# Reshaping a nanobody against a Nudix hydrolase domain

The target was a Nudix hydrolase domain-containing protein from Pentapetalae: MENLPLGYRPNVGVCLINSDDQVFVASRLNVPGAWQMPQGGIEEGEEPKLAAIRELREETGIVSAEIIAEVPNWLTYDFPPAVKTKVNRLWGGEWHGQAQKWFLMRLTKDESEVNLATGEAEPEFSEWKWATPEEVIEQAVDYKRPTYEEVMKHFKPYFINEQSAKCKSTKW

The starting binder was a nanobody (VHH): QLQLVESGGGLVQAGGSMRLSCAASRNIATYLMGWHRQAPGKQRELVAKILGASTSYADSVKGRFTISRDNTKNTVYLQMNSLKVEDTAVYYCAAFTMSSVEQYWGQGTQVTVSS

Here is the predicted structure of the unmutated complex.
Amino acid sequence: MENLPLGYRPNVGVCLINSDDQVFVASRLNVPGAWQMPQGGIEEGEEPKLAAIRELREETGIVSAEIIAEVPNWLTYDFPPAVKTKVNRLWGGEWHGQAQKWFLMRLTKDESEVNLATGEAEPEFSEWKWATPEEVIEQAVDYKRPTYEEVMKHFKPYFINEQSAKCKSTKW
Amino acid sequence: QLQLVESGGGLVQAGGSMRLSCAASRNIATYLMGWHRQAPGKQRELVAKILGASTSYADSVKGRFTISRDNTKNTVYLQMNSLKVEDTAVYYCAAFTMSSVEQYWGQGTQVTVSS
């Protein structure tokens, strides 16, 4: 894993957009209203791009999507302090949090592929929706929000509709 | 939502061997998996852990116990050799996923080592 910070677990995130530049988010099964973009761990020996494709398919059923950009650096967040203390006490080691590689992916077909219960694994999500980038950031849980802000900052220039609305200032 | 179910515990004579199994309800390839134990009157302690190919053991079991996993069966094992009376405890399978900061425990399986 190139440049992975010590004490961080490798993870991928997927910013999936449709033709209207809306972002796919889903609500976690046992946490109503906890909207998030698809994400999951990178397996041993797995390339981050392949992990992103795999996680998108496993969590949402979507296979007709293409990667169009990535954030060049690992984005990190730490466990909440109480969790970090408990994990390190119970499991040993010097665990800090996660390091995530983020990919911008665009649907190449319509949303008919979405299936939150594919049978490949236990479902992670109870419902899904399209949201604007602003809604994604606002609706994120507080410890994920800084990462989501950085992700949207990186990916905003790739949104098709942002180019057509360029003469009207759009700020995040 | 990860469920863990231990099996393989029971009664064994000192010097004997036993293998514990922990079946997981979903893919565990990215989880930190481990075995903890709690002897009567003692605090629960980490016995062995596995993350990817990396394993680690408590000093009291090094050389006698081996943790392994079969990701195709979503199963973690604890092979226990040269068992001692001191190894008598309830053994718990545990998992930690760092992606959602969640920790899961099985219900435990009793291992009793008789002299």
């Amino acid at each position: 894993m190139e440049n992975l910070p010590l004490g961080y677990r490798p993870n991928v995130g997927v910013c999936l957009i449709n033709s209207d530049d809306q972002v796919f988010v889903a609500s976690r099964l046992n946490v109503p209203g906890a909207w998030q973009m698809p994400q999951g761990g990178i397996e041993e020996g797995e390339e981050p791009k392949l992990a992103a494709i795999r996680e998108l398919r496993e969590e949402t059923g979507i296979v007709s999507a293409e990667i169009i950009a990535e954030v060049p650096n690992w984005l990190t967040y730490d466990f909440p302090p109480a969790v970090k203390t408990k994990v390190n006490r119970l499991w040993g080691g010097e665990w800090h949090g996660q390091a995530q590689k983020w990919f911008l992916m665009r649907l190449t077909k319509d949303e008919s592929e979405v299936n939150l219960a594919t049978g490949e694994a236990e479902p992670e999500f109870s419902e899904w929706k399209w949201a604007t980038p602003e809604e994604v950031i606002e609706q994120a849980v507080d410890y994920k929000r800084p990462t989501y802000e950085e992700v949207m900052k990186h990916f905003k220039p790739y949104f098709i509709n942002e180019q057509s609305a360029k003469c009207k200032s759009t700020k995040w | 939502q990860l469920q863990l179910v231990e099996s393989g515990g029971g009664l064994v004579q000192a010097g004997g061997s036993m293998r514990l199994s922990c079946a997981a309800s979903r893919n565990i390839a990215t989880y930190l998996m481990g075995w903890h134990r709690q002897a009567p009157g003692k605090q629960r302690e980490l016995v062995a852990k596995i993350l990817g190919a990396s394993t680690s053991y408590a000093d009291s079991v090094k050389g006698r116990f081996t943790i392994s996993r079969d990701n195709t069966k979503n199963t973690v094992y604890l092979q226990m050799n040269s068992l001692k009376v001191e190894d008598t405890a309830v053994y718990y399978c545990a998992a930690f996923t760092m992606s959602s900061v969640e920790q899961y425990w099985g219900q435990g399986t009793q291992v009793t080592v008789s002299s």

The target site had a hydrophobic side, formed by Phe79, Trp95 and the helical residues Val83, Val87 and Trp91. Its polar side included Arg9, Arg28, Gln39 and Gln98 on strands, with glutamates on nearby loops. All structures and outcomes here were computed, and none was measured. Numbering is sequential along each chain and follows no antibody scheme. Each mutant was built on and compared with the incumbent, the best design so far.

## The middle of CDR3

Met98Phe replaced a methionine that lay against target Arg9, Phe79 and Trp95. The calculation favored the mutant, which became the incumbent. Phenylalanine kept those neighbors and added packing and a backbone hydrogen bond with target Gln98. Its flat ring probably suited the aromatic surroundings better than a flexible chain did.

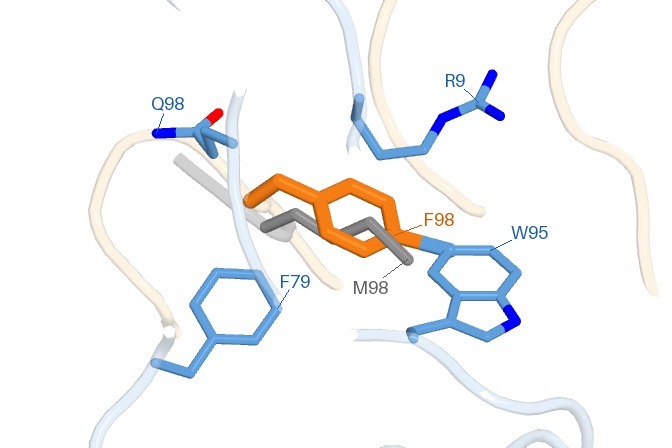
Met98Phe, with the old side chain gray, the new one orange, and target Arg9, Phe79, Trp95 and Gln98 blue. These views use one predicted model apiece and draw its polar contacts as dashes; some don't hold up in repeat predictions, and the text doesn't count them.

Ser100Lys changed a serine whose backbone hydrogen-bonded to target Arg28. It was strongly favored and carried forward. Lysine preserved that bond and formed a salt bridge with target Glu124, suggesting a benefit from pairing opposite charges.

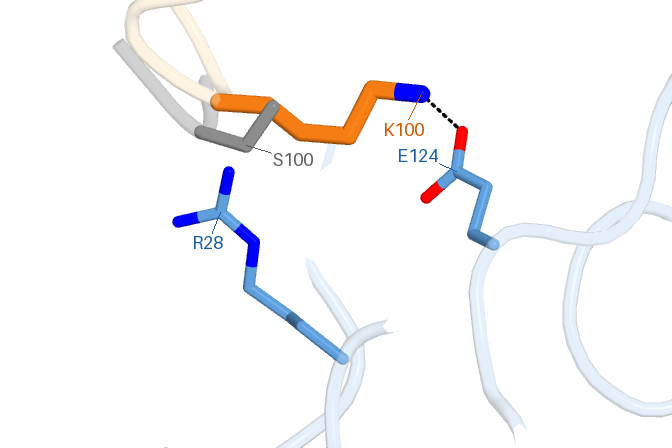
Ser100Lys with target Arg28 and Glu124.

## CDR2 and the aromatic patch

Gly52Leu added a side chain where the binder had only grazed target Glu44. The calculation strongly disfavored it. Leucine packed against that glutamate, while binder Leu32 lost touch with target Trp95. These small shifts did not explain so large a penalty.

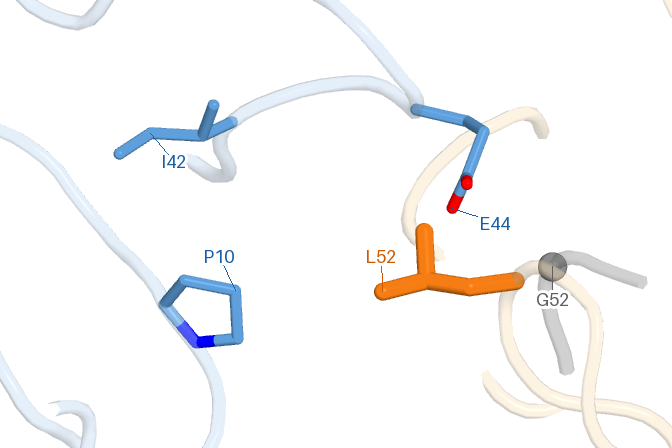
Gly52Leu with target Pro10, Ile42 and Glu44.

Phe98Trp enlarged the ring lying among target Arg9, Phe79 and Trp95. This mutant was disfavored. Tryptophan retained those contacts and reached target Gln98, but binder Leu32 parted from target Trp95. The bigger ring may have disturbed the neighboring packing.

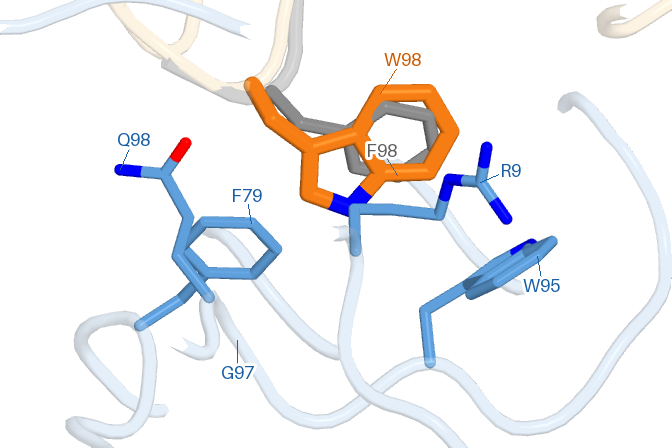
Phe98Trp with target Arg9, Phe79, Trp95 and Gln98.

Leu51Lys/Ala94Val/Phe96Val altered a leucine touching target Arg9 and Trp95, an alanine on target Trp91, and a phenylalanine on target Val87 and Trp91. The combination was strongly disfavored, and the binder could not be placed reliably. A positive charge near target Arg9 and the loss of a ring were both plausible causes.

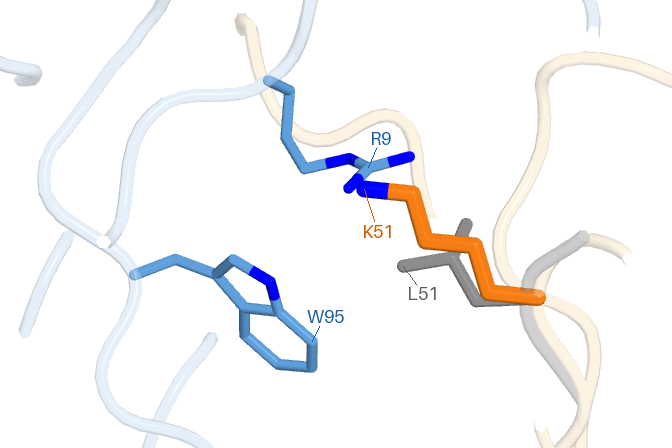
Leu51Lys, with the mutant laid onto the earlier design's pose, beside target Arg9 and Trp95.

## The CDRs across the strands and helix

In Leu32Ile/Lys100Tyr, the original leucine contacted target Trp91 and Trp95, and the lysine engaged target Arg28 and Glu124. The calculation disfavored the pair. Isoleucine kept only the Trp91 contact. Tyrosine lay against target Arg28 and Glu124 and hydrogen-bonded to target Gln36 and Glu124, but could not form the salt bridge. Either loss might have outweighed the new bonds.

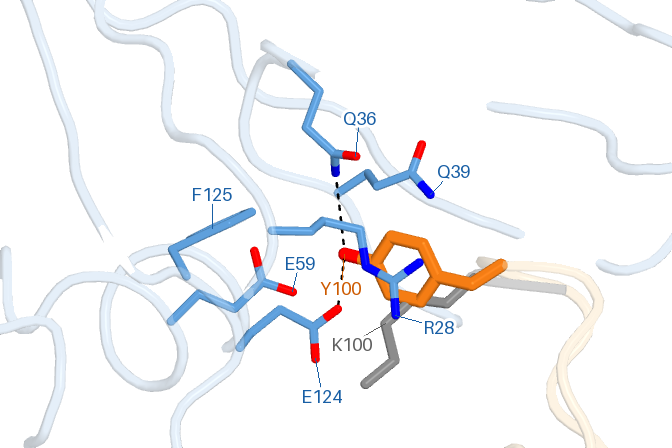
Lys100Tyr with target Arg28, Gln36 and Glu124.

Leu32Pro/Ser99Thr/Val101Pro changed the same leucine, a serine whose backbone bonded to target Gln39 and Gln98, and a valine on target Phe79 and Val83. It was heavily disfavored, and no dependable model of the complex emerged. Proline restricts the backbone and lacks an amide hydrogen, so it may have distorted the binding loops.

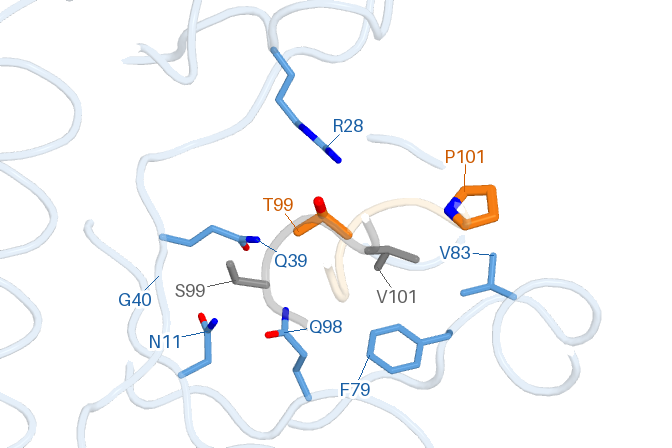
Ser99Thr/Val101Pro, laid onto the earlier design's pose, with target Gln39, Phe79, Val83 and Gln98.

Gly52Leu/Ser56Gly/Ser99Asp revisited the glycine near target Glu44 and the serine at target Gln39, Gly40 and Gln98; binder Ser56 had no lasting target contact. Favored by the calculation, this mutant became the incumbent. Aspartate formed a salt bridge with target Arg9 and hydrogen bonds with target Asn11 and Gln98, while leucine covered target Pro10, Glu43 and Glu44. Binder Thr30 also gained hydrogen bonds to target Arg9. Since Gly52Leu alone had been costly, the aspartate was a plausible source of the gain, though its effect was not isolated.

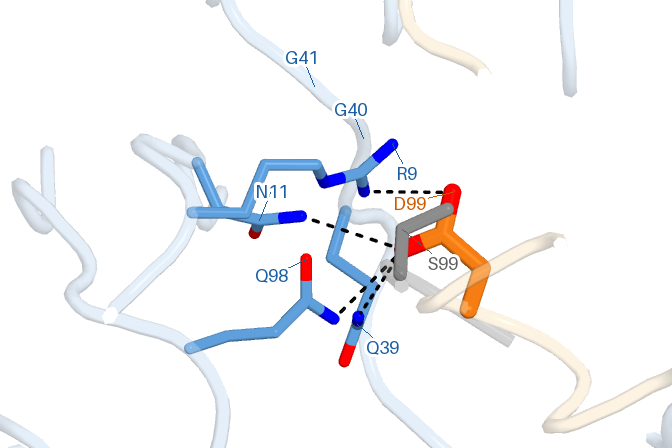
Ser99Asp with target Arg9, Asn11, Gln39 and Gln98.

Met33Tyr replaced a residue that only brushed target Trp91. The calculation strongly disfavored it. Tyrosine made equally little contact, and binder Phe96 lost its packing on target Phe79. The ring may have upset the nanobody's own structure, although the contacts left the cause unclear.

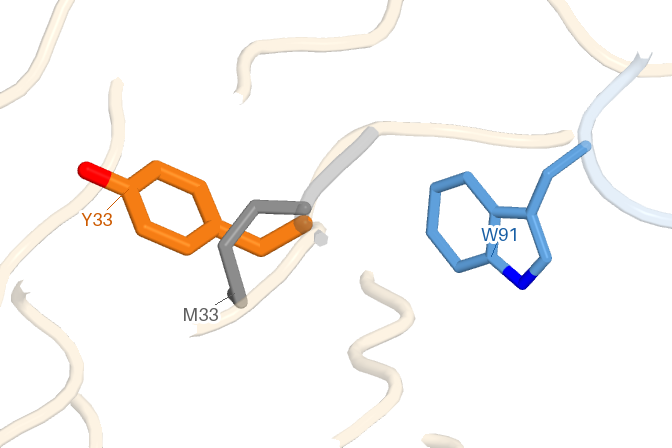
Met33Tyr with target Trp91.

Asp99Thr removed the carboxylate that engaged target Arg9, Asn11 and Gln98. This replacement was strongly disfavored. Threonine merely skimmed the site, the salt bridge vanished, and binder Thr30 lost a hydrogen bond to target Arg9. As a single replacement, it supported the inference that aspartate anchored this polar network.

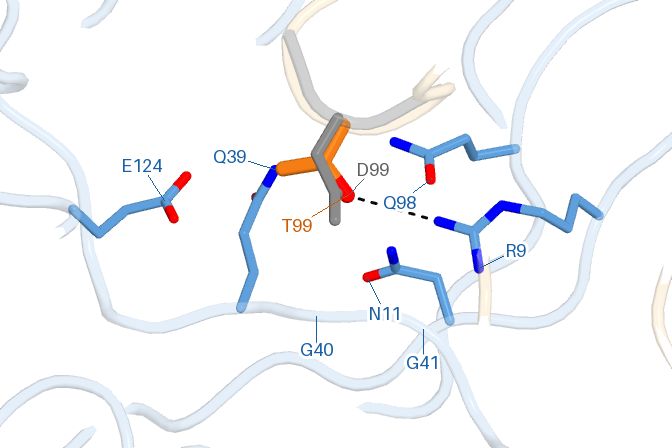
Asp99Thr with target Arg9, Asn11, Gln39 and Gln98.

## The helical face and its surroundings

Val101Glu/Gln103Asn changed the valine on target Phe79 and Val83, and a glutamine that lay on target Leu90 and Trp91 and hydrogen-bonded to the latter. The calculation favored the pair, and both were kept. Glutamate preserved the valine's contacts and added packing and a hydrogen bond with target Tyr143. Asparagine retained the Leu90 contact and the Trp91 bond. Glutamate's longer reach and polar tip may have helped, but neither replacement was tested alone.

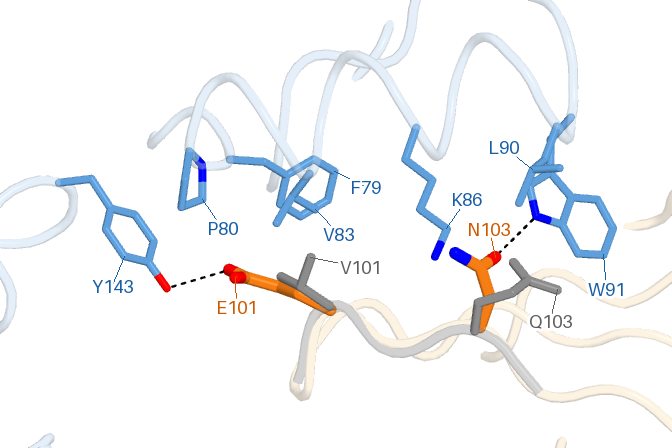
Val101Glu/Gln103Asn with target Phe79, Val83, Leu90, Trp91 and Tyr143.

Arg26Asp/Leu32Trp/Phe96Ile replaced an arginine against target Glu122, the leucine on target Trp91 and Trp95, and a ring spanning target Phe79, Val83, Val87 and Trp91. It was strongly disfavored. Tryptophan additionally reached target Arg9, but isoleucine held only target Trp91. Aspartate bonded to the backbone of target Glu122, bringing an acid to an acidic loop. Lost hydrophobic coverage and charge repulsion could both have contributed.

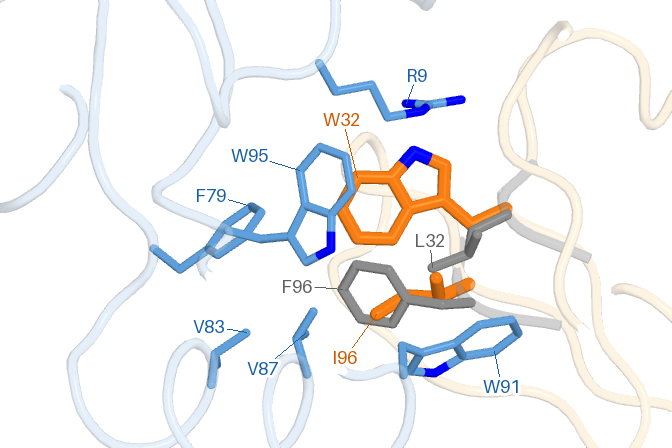
Leu32Trp/Phe96Ile with target Arg9, Phe79, Val83, Val87, Trp91 and Trp95.

Gly34Lys put a long, charged side chain on a glycine in faint contact with target Trp91. The calculation heavily disfavored it and gave no trustworthy arrangement of the partners. There was probably too little room for lysine where the binder enclosed that tryptophan.

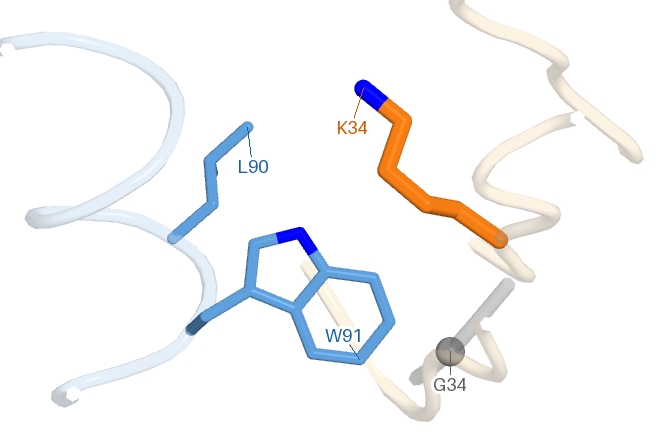
Gly34Lys with target Leu90 and Trp91.

Lys100Ala/Glu101Met changed a lysine that by then only grazed target Arg28 and the Glu122–Glu124 loop, along with the glutamate bonded to target Tyr143. The mutant was neither favored nor disfavored, so the incumbent stayed. Alanine made little contact, while methionine packed against target Phe79, Pro80, Val83 and Tyr143 without the hydrogen bond. Both charges seemed dispensable in this setting, though opposing effects could have canceled.

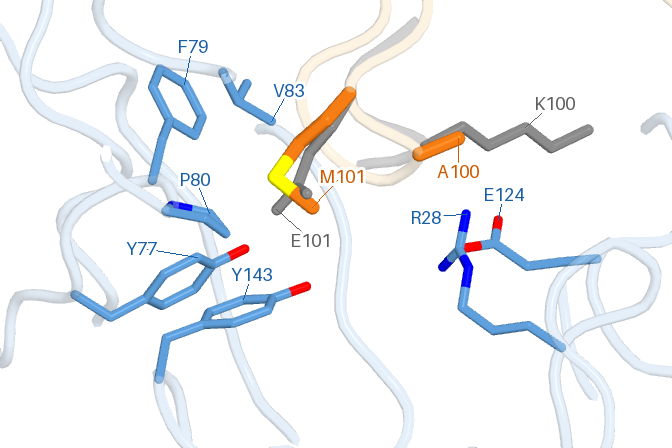
Lys100Ala/Glu101Met with target Arg28, Phe79, Pro80, Val83, Glu124 and Tyr143.

## The Glu44 loop and the Trp91 patch

Leu52Phe/Phe96Leu swapped the leucine on target Pro10, Glu43 and Glu44 with the phenylalanine covering the target's hydrophobic side. The swap was strongly disfavored by the calculation. Binder Phe52 gained no new partners, and Leu96 lost target Phe79 and Val83. As with isoleucine, reduced coverage at position 96 was a likely contributor.

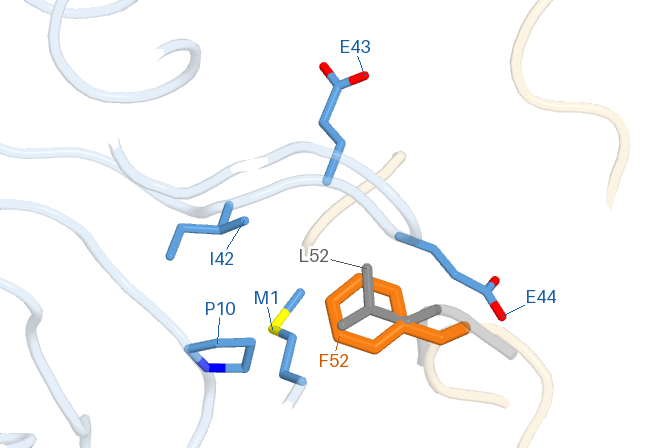
Leu52Phe with target Pro10, Ile42, Glu43 and Glu44.

Leu32Phe/Leu52Lys replaced the leucine on target Trp91 and Trp95 and the one on target Pro10, Glu43 and Glu44. The calculation strongly disfavored this mutant. Phenylalanine kept the tryptophan contacts. Lysine bonded to the backbone of target Ile42 but sat near target Arg9, which lost its salt bridge to binder Asp99 and a hydrogen bond to binder Thr30. The added positive charge probably disrupted that network.

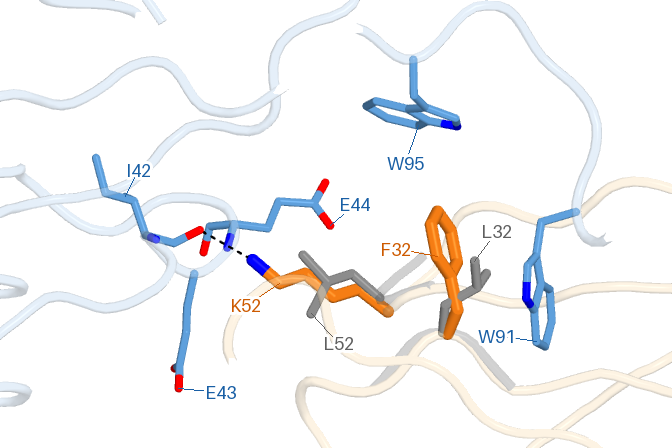
Leu32Phe/Leu52Lys, with the old binder laid onto the new pose, beside target Ile42, Glu44, Trp91 and Trp95.

Ala53Ser added a hydroxyl to a residue lightly touching target Glu44. The calculation showed no clear preference, and alanine stayed. Serine hydrogen-bonded to that glutamate through both backbone and side chain, perhaps gaining little because such bonds replace ones made with water.

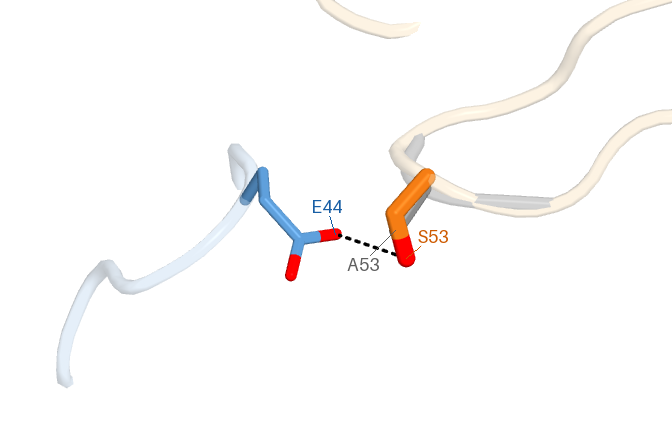
Ala53Ser with target Glu44.

Met33Asn/Ala94Val/Asn103Trp changed residues around target Trp91: the methionine brushed it, the alanine packed against it, and the asparagine bonded to it while touching target Leu90. The mutant was strongly disfavored. Binder Asn33 and Val94 made much the same contacts as before, and Trp103 spread over target Val83, Lys86, Val87, Leu90 and Trp91. However, target Trp91 lost its hydrogen bond to position 103 and its packing with binder His36. Crowding or disturbance within the nanobody may have outweighed the wider contact.

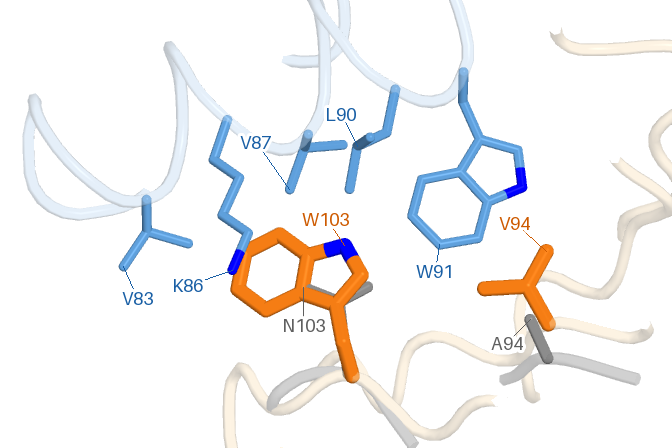
Ala94Val/Asn103Trp with target Val83, Lys86, Val87, Leu90 and Trp91.

## The whole interface

The best design carried Gly52Leu/Ser56Gly/Met98Phe/Ser99Asp/Ser100Lys/Val101Glu/Gln103Asn. The calculation strongly favored it over the start and predicted its interface with confidence.

Its sequence was: QLQLVESGGGLVQAGGSMRLSCAASRNIATYLMGWHRQAPGKQRELVAKILLASTGYADSVKGRFTISRDNTKNTVYLQMNSLKVEDTAVYYCAAFTFDKEENYWGQGTQVTVSS

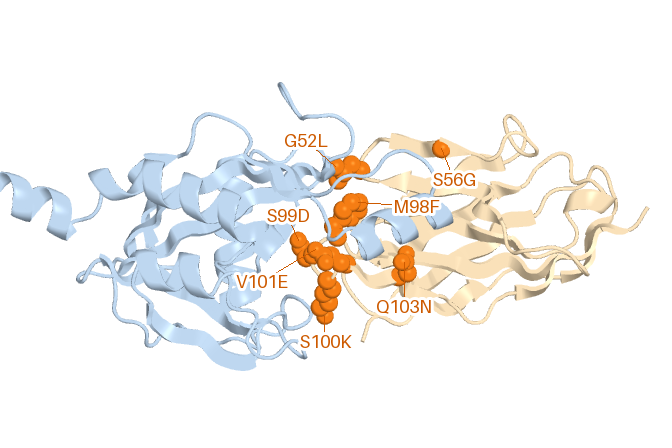
The final complex, with the target pale blue, the binder pale orange and side chains that differ from the start as orange spheres.

On the target's hydrophobic side, the predictions favored a close fit over sheer size. Phenylalanine at binder position 98 outranked both methionine and tryptophan. Binder Phe96 covered target Phe79 and the helix, and binder Leu32 bridged target Trp91 and Trp95; every mutant changing either was disfavored, though always alongside other replacements.

On the polar side, the predictions favored aspartate at binder position 99, paired with target Arg9 and supported by binder Thr30. Lysine at 100 helped early but later appeared replaceable. Leucine at 52, glutamate at 101 and asparagine at 103 were favored only in combinations, and position 101 also accommodated methionine, another long side chain that reached target Tyr143.

The predictions argued against tyrosine at binder position 33, lysine at 34 and threonine at 99. With less certainty, because the replacements came in groups, they also discouraged smaller side chains at 96, proline at 32 or 101, and positive charge near target Arg9.